# Tuning a minibinder against a Bdellovibrio response regulator domain

The target is a response regulatory domain-containing protein from Bdellovibrio sp. CG11_big_fil_rev_8_21_14_0_20_39_38.

Target sequence: MRLLLIDDNSEILSALKDYCLSMNLASFITTANSGREALGFCSSQDFDGIICDFEMPELDGITVFILMKEMLLKMPPFIIFSGNVEIAKHMAQEKNLDIHALINKPHFEQLTDALKDIKSQKGMKD

Starting binder: MTRKEMLREELKKAKSVEEWVERILKAPSSPGAGYKLLGSKDQTKEERKEAMREVAEVLEERQ

Modelled complex:
């Protein structure tokens, strides 16, 4: 499973990458420090899932979702993993966004469950 | 006018990156066009990836 991790904090990116690899939740991980960098990666690579912070400079996680949803032919499951998830939940409801999961940091167990759900859905298509 | 030039023109009109994003998602592919600048049904996967790259490049030029 190929994942894109998006967070403006490099320490959080490193921790997420290590967690996902150690838990065997991904075979390949790309990290992005901004929404702009993430858009660049999506222009050249396909991902099976995206984990994105909400509070980022320039492009917040909801804005990143909206751009990717409109621009990608097939939107991969998109997870918000943030220290302030309540604002993102409200915005997702207001805009009727089909975000896979919205999870508070540091609830890694909830993140694991969401990633396993994505992995199960992809196995069912085979 | 190219798509990248149109993205730049919309950026000049916008007061923030958030406003720019809103504008480009609604913008037509040309004056009077029946389909959008970004995310049109008829675009292939490759055409959509190229458009996404152009959005990222325009955003980088701002910085």
């Amino acid at each position: 499973m190929r994942l894109l991790l998006i967070d403006d904090n490099s320490e959080i990116l490193s921790a997420l990458k290590d967690y996902c690899l150690s838990m065997n939740l991904a075979s390949f991980i790309t990290t992005a420090n901004s929404g702009r960098e993430a858009l660049g990666f999506c222009s050249s690579q396909d991902f099976d899932g995206i984990i994105c912070d909400f509070e980022m400079p320039e492009l917040d996680g909801i804005t990143v979702f909206i751009l990717m949803k409109e621009m990608l032919l097939k939107m991969p499951p998109f997870i918000i993993f943030s220290g302030n998830v309540e604002i993102a939940k409200h915005m997702a409801q207001e805009k009727n966004l089909d975000i896979h999961a919205l999870i508070n940091k540091p609830h890694f167990e909830q993140l694991t469950d969401a990633l396993k759900d994505i992995k199960s859905q992809k196995g069912m298509k085979d | 006018m190219t798509r990248k030039e149109m993205l730049r023109e919309e950026l000049k009109k916008a007061k923030s990156v958030e406003e720019w994003v809103e504008r480009i998602l609604k913008a037509p592919s040309s004056p009077g066009a029946g389909y959008k600048l970004l995310g049109s049904k008829d675009q292939t996967k490759e055409e959509r990836k190229e458009a996404m790259r152009e959005v990222a490049e325009v955003l980088e030029e701002r910085q």

All structures and outcomes here are computed, and no experiment confirms them.

## Trial 1

The starting binder is the first template, the design to beat. What happens if it takes R to E at position 48, A to S at 56, L to I at 59 and Q to N at 63? On the target, R48 hydrogen-bonds to the E70 backbone and touches M71 and L73, A56 meets L39, binder L59 meets R36, E58 and L59, and Q63 hydrogen-bonds to E58.

Result: The variant underperforms in silico and cannot be placed reliably. An acid near target E70 may be unwelcome, but no change is isolated.

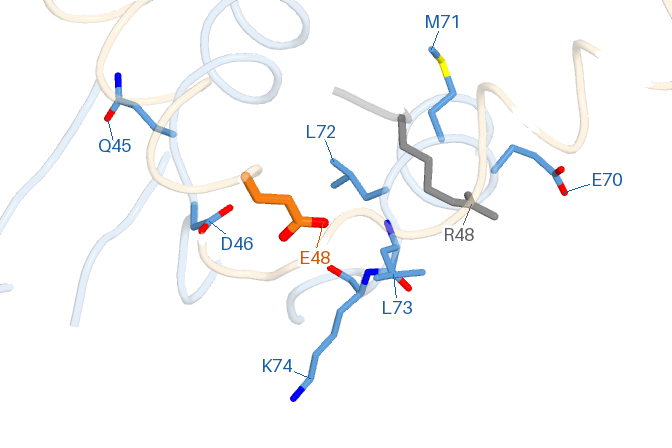
R to E at position 48, overlaid on the template's pose near target E70, M71 and L73, with the old side chain gray, the new orange and target residues blue. Only one of the repeated predictions is pictured each time, with dashes for its possible hydrogen bonds; only those that persist from model to model count as bonds in the text.

## Trial 2

How does the binder fare with E to N at position 18, Y to H at 35, L to V at 38 and T to S at 44? Only L38 has a consistent contact, with target M71.

Result: The calculation favors this set, which becomes the template. N18, in helix 2, hydrogen-bonds to target T63 and to the side chain and backbone of D60. V38 keeps M71, while H35 and S44 remain unengaged. Replacing an acid beside D60 with a neutral amide plausibly helps, though the changes share the credit.

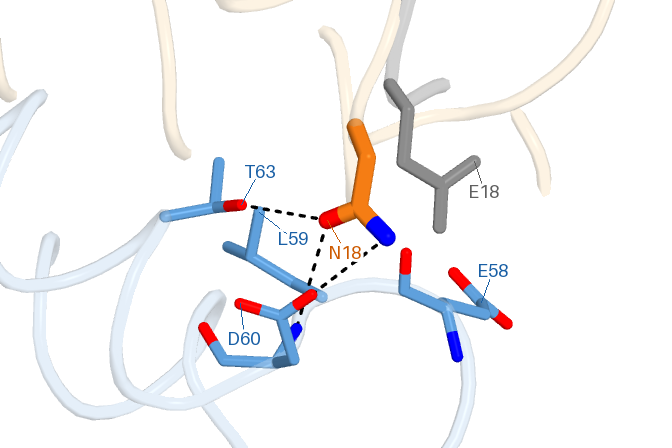
E to N at position 18, beside target D60 and T63.

## Trial 3

N18 bonds to target D60 and T63. What does N to K at position 18 do?

Result: Binding is predicted to be weaker, with no dependable pose. Lysine complements D60 in charge, but probably cannot reproduce the shorter amide's hydrogen bonds.

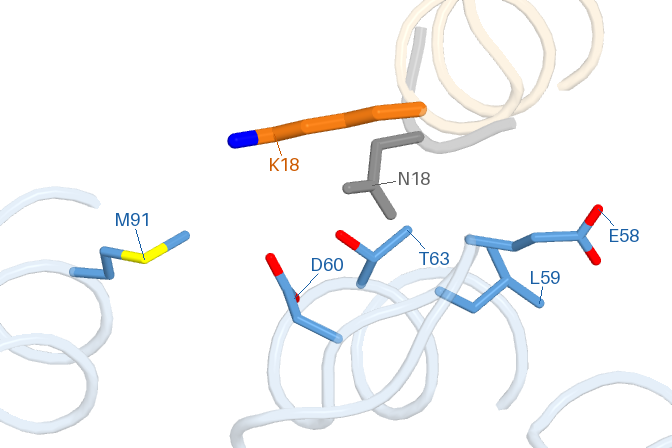
N to K at position 18, near target D60 and T63.

## Trial 4

The binder's last residue, Q63, now only grazes target E58. Does Q to H at position 63 matter?

Result: The score is about level, and the template stays. Histidine also just brushes E58, suggesting that this terminal position contributes little.

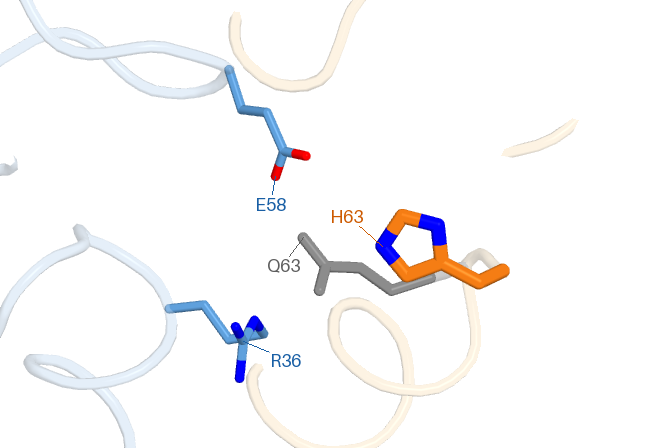
Q to H at position 63, near target R36 and E58.

## Trial 5

In helix 3, K49 touches target S43 and forms a salt bridge with D46. What about K to R at position 49?

Result: Arginine is superior by the score and joins the template. It keeps both contacts and adds target S44 and Q45, while binder R48 gains a hydrogen bond to the target's L72 backbone. The broader guanidinium group probably covers this polar patch better.

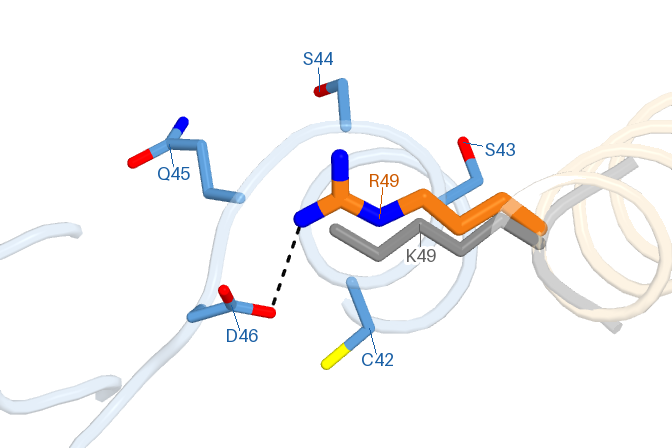
K to R at position 49, with target S43, S44, Q45 and D46.

## Trial 6

What follows from N to E at position 18, R to A at 23, R to Y at 48 and R to K at 49? On the target, N18 holds D60 and T63, R48 bonds to the backbone of E70, M71 and L72, and R49 pairs with D46. R23 has no lasting partner.

Result: The set is strongly disfavored by the calculation, and its pose is uncertain. Three interface residues change together, so the cause is ambiguous.

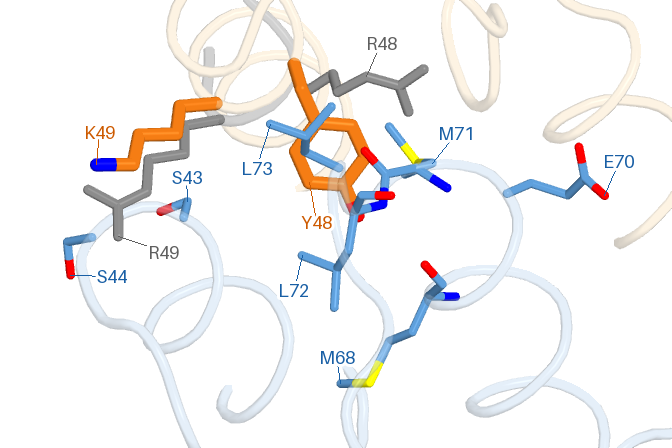
R to Y at position 48 and R to K at 49, overlaid on the template's pose near target S43 and M71.

## Trial 7

What does R to Y at position 48 do alone? Besides its backbone bonds, R48 lies against target M71 and L73.

Result: It underperforms badly in silico, with no reliable placement, so it could account for trial 6 by itself. A rigid ring presumably cannot replace arginine's reach and multiple hydrogen-bond donors where the target's helix ends.

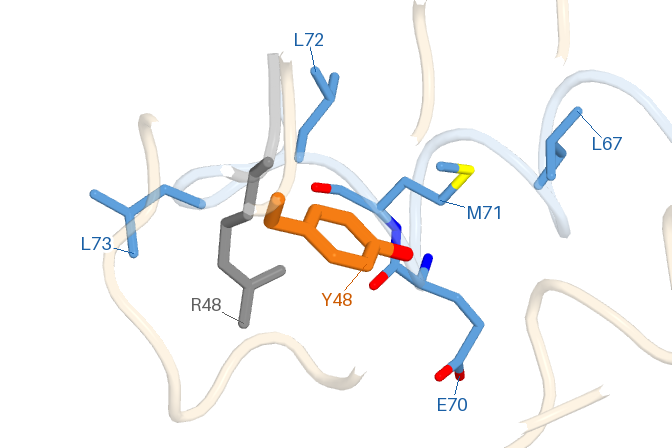
R to Y at position 48, overlaid on the template's pose near target E70, M71 and L72.

## Trial 8

V17, in helix 2, rests against target E58 and L59. How does V to A at position 17 compare?

Result: Alanine is predicted to bind more tightly and is carried forward. It keeps both contacts, and binder L59 regains contacts with the same two residues that it lost in trial 2. A smaller side chain may let this target loop settle closer.

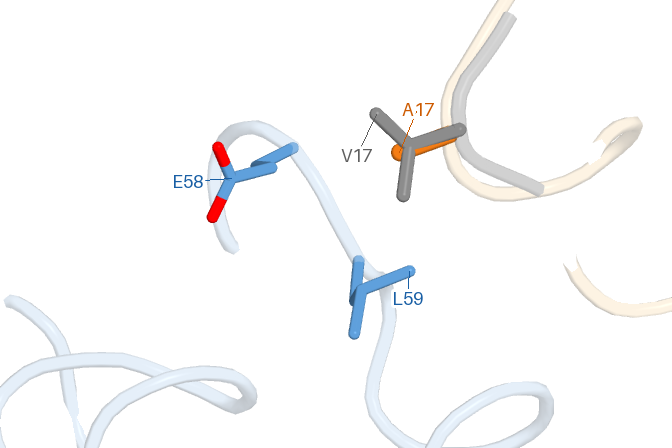
V to A at position 17, against target E58 and L59.

## Trial 9

What comes of G to N at position 39, Q to M at 43 and E to Q at 50? G39, in a binder loop, skims target E70; the others make no regular contact.

Result: The trio outperforms the template in silico and replaces it. N39 touches and hydrogen-bonds to target E70, although R48 loses its bond to that residue's backbone. M43 and Q50 remain unengaged, making N39 the likeliest contributor, though it is not tested alone.

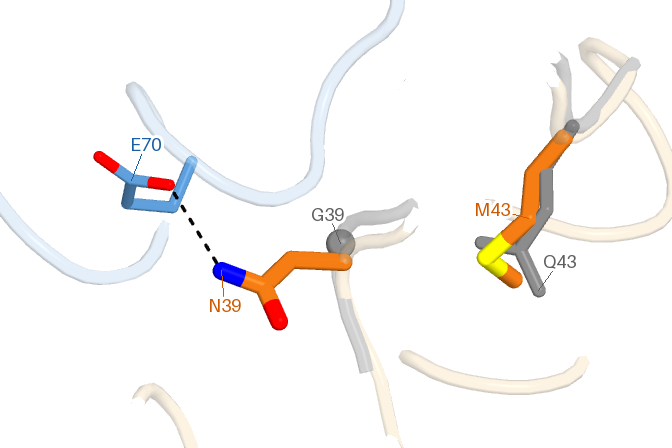
G to N at position 39 and Q to M at 43, with target E70.

## Trial 10

On the target, L25 touches L67 and E70, R53 bonds to the S43 backbone, and E60 forms a salt bridge with R36. What if the binder takes L to K at position 25, R to E at 53 and E to R at 60?

Result: This is far inferior by the score, with no trustworthy pose. A charge beside target L67, a lost hydrogen-bond donor and an arginine facing R36 could each be responsible.

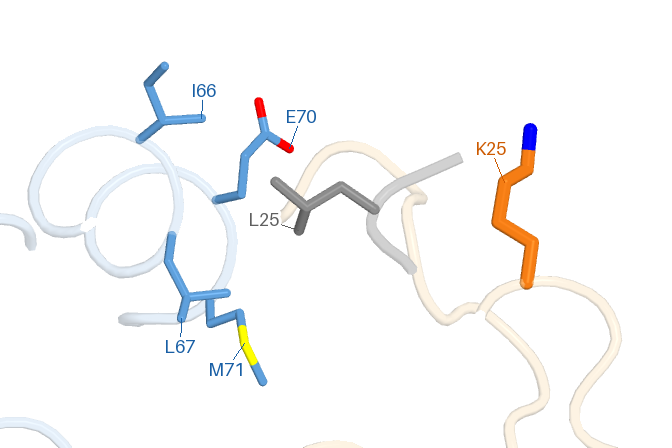
L to K at position 25, overlaid on the template's pose near target L67 and E70.

## Trial 11

How about A to L at position 17, K to Q at 45, R to K at 49 and E to D at 60? On the target, A17 meets E58 and L59, K45 and R49 pair with D46, and E60 pairs with R36.

Result: Binding is predicted to be much weaker. L17 and D60 retain their partners, but Q45 loses the salt bridge and K49 loses target S44. Binder N18 and R48 each drop a backbone bond. Several small losses may add up.

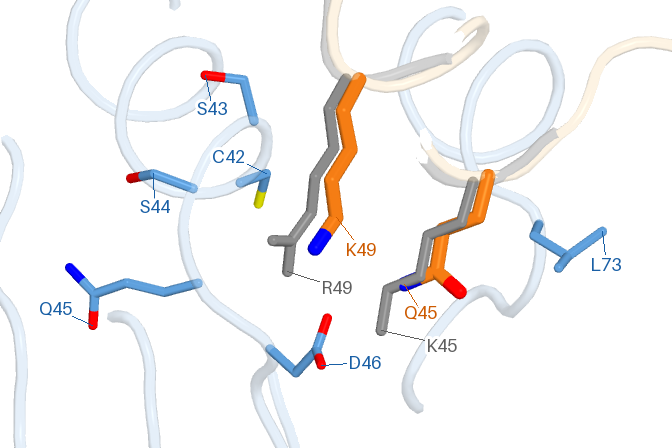
R to K at position 49 and K to Q at 45, around target S43, D46 and L73.

## Trial 12

On the target, N39 bonds to E70, A56 sits lightly by R36, L39 and G40, and binder L59 meets R36, E58 and L59. What is the effect of N to R at position 39, A to S at 56 and L to Y at 59?

Result: The calculation heavily disfavors the combination and yields no convincing pose. Tyrosine may crowd its site, but the changes cannot be separated.

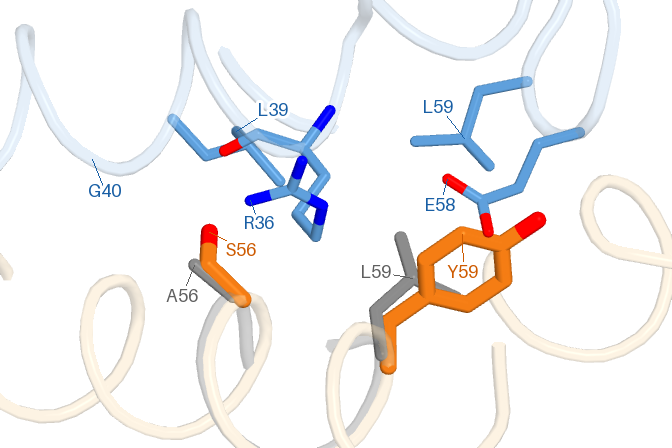
L to Y at position 59 and A to S at 56, overlaid on the template's pose near target R36, L39 and E58.

## Trial 13

E60, late in helix 3, touches target R36 and forms a salt bridge with it. What does E to I at position 60 bring?

Result: The variant is far inferior by the score. Isoleucine still touches R36 but cannot pair with its charge, and the two L59 residues lose contact. The salt bridge probably helps anchor this end of the helix.

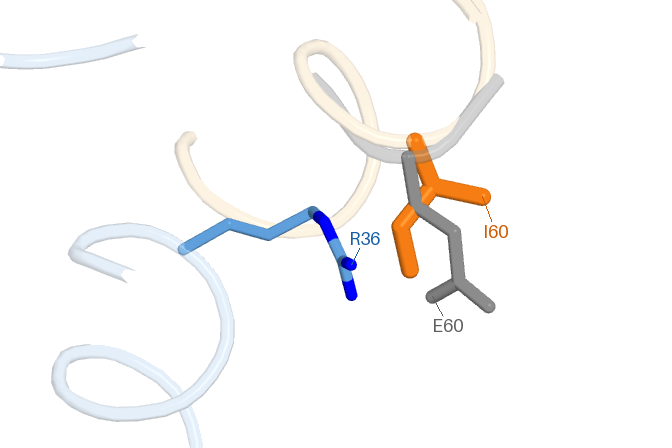
E to I at position 60, facing target R36.

## Trial 14

A51, within helix 3, only brushes target M71. What happens with A to P at position 51?

Result: Proline underperforms by a wide margin in silico. It still brushes M71 and a few contacts appear nearby, but N39 loses target E70 and A17 loses target L59. Lacking a backbone hydrogen-bond donor, proline may distort the helix and shift the interface.

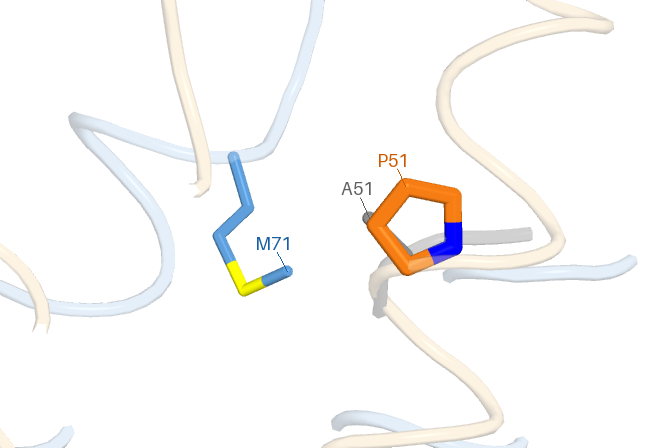
A to P at position 51, near target M71.

## Trial 15

Where do L to N at position 25, R to V at 48 and R to Y at 49 lead? On the target, L25 meets L67 and E70, R48 bonds to the M71 backbone, and R49 pairs with D46.

Result: Much weaker binding is predicted, and the placement is unreliable. Losing a nonpolar contact and both arginines plausibly explains this, in unknown shares.

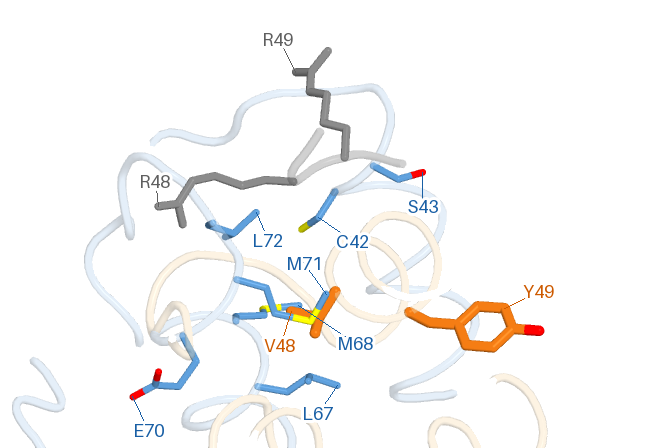
R to Y at position 49 and R to V at 48, overlaid on the template's pose near target S43 and M71.

## Trial 16

Binder L59 nestles against target R36, E58 and L59. How does L to R at position 59 fare?

Result: It is sharply disfavored by the calculation, with no settled pose. Although target E58 offers an opposite charge, the site seems to need leucine's shape and nonpolar surface, and R36 may repel arginine.

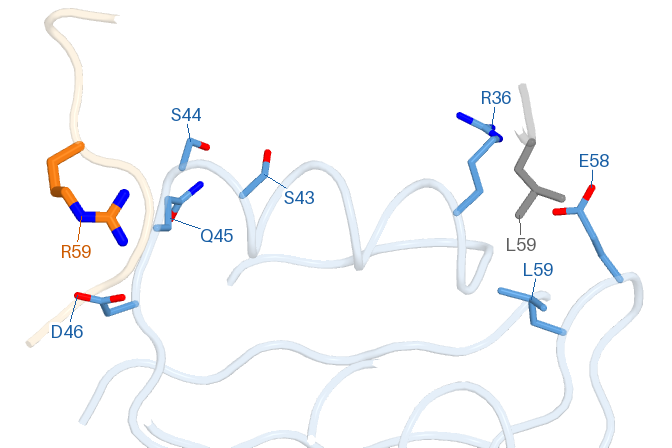
L to R at position 59, overlaid on the template's pose near target R36, E58 and L59.

## Trial 17

L25, in helix 2, lies against target L67 and E70. What about L to W at position 25?

Result: Tryptophan falls far below the template by the score. It adds target M71 and a hydrogen bond to E70, but binder M52 loses target L39 and the two L59 residues separate. The large ring may gain local contacts at the expense of the wider fit.

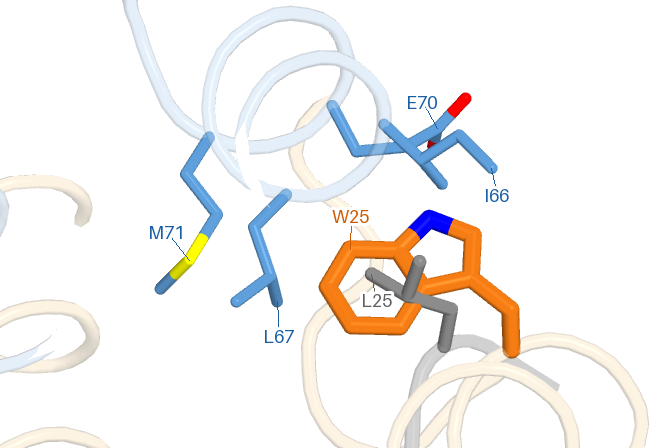
L to W at position 25, against target L67, E70 and M71.

## Trial 18

What do N to E at position 18, R to Y at 48 and Q to K at 63 do together? On the target, N18 bonds to D60 and T63, R48 holds M71 and L73, and Q63 grazes R36 and E58.

Result: The variant greatly underperforms in silico and cannot be positioned with confidence. Y48 was already costly alone, and E18 again puts an acid by target D60.

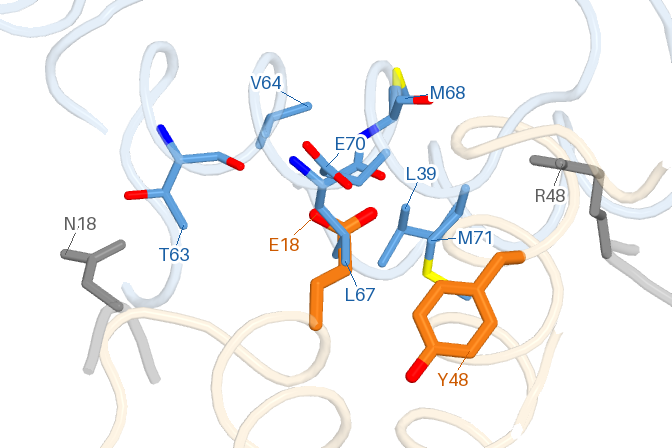
N to E at position 18 and R to Y at 48, overlaid on the template's pose near target T63 and M71.

## What the target wants

The best design comes from trial 9 and also carries the changes of trials 2, 5 and 8. It is far superior to the start by the score, and its interface is modelled with confidence.

Final binder: MTRKEMLREELKKAKSANEWVERILKAPSSPGAGHKLVNSKDMSKEERRQAMREVAEVLEERQ

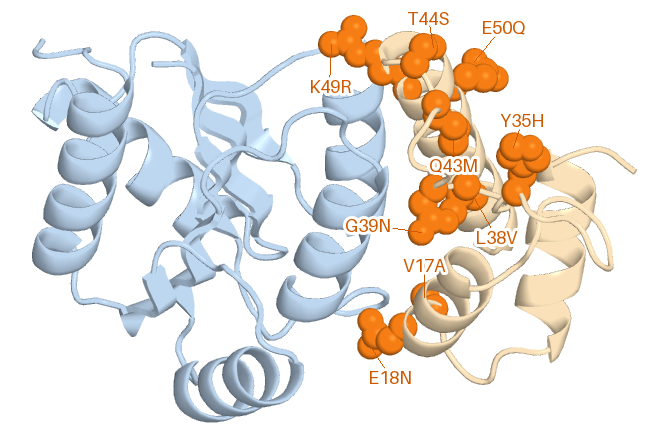
The final complex, with the target pale blue, the binder pale orange and side chains that differ from the start as orange spheres.

The predictions favor a nonpolar center of moderate-sized side chains. Binder V21 and L25 cover target L67, while V38, M52 and V55 gather around target M71, though 21, 52 and 55 were never varied. At the target's E58 and L59 loop, they favor a small residue at binder position 17 and leucine at 59.

Around this center, they favor specific polar partners: arginine at 48 for the target backbone near M71, arginine at 49 for D46, and glutamate at 60 for R36. Asparagine at 18 for target D60 and T63, asparagine at 39 for E70 and lysine at 45 for D46 also appear useful, though the evidence for 39 and 45 comes only from combined changes.

They disfavor lysine at 18, tryptophan at 25, tyrosine at 48, proline within helix 3, arginine at 59 and giving up the acid at 60.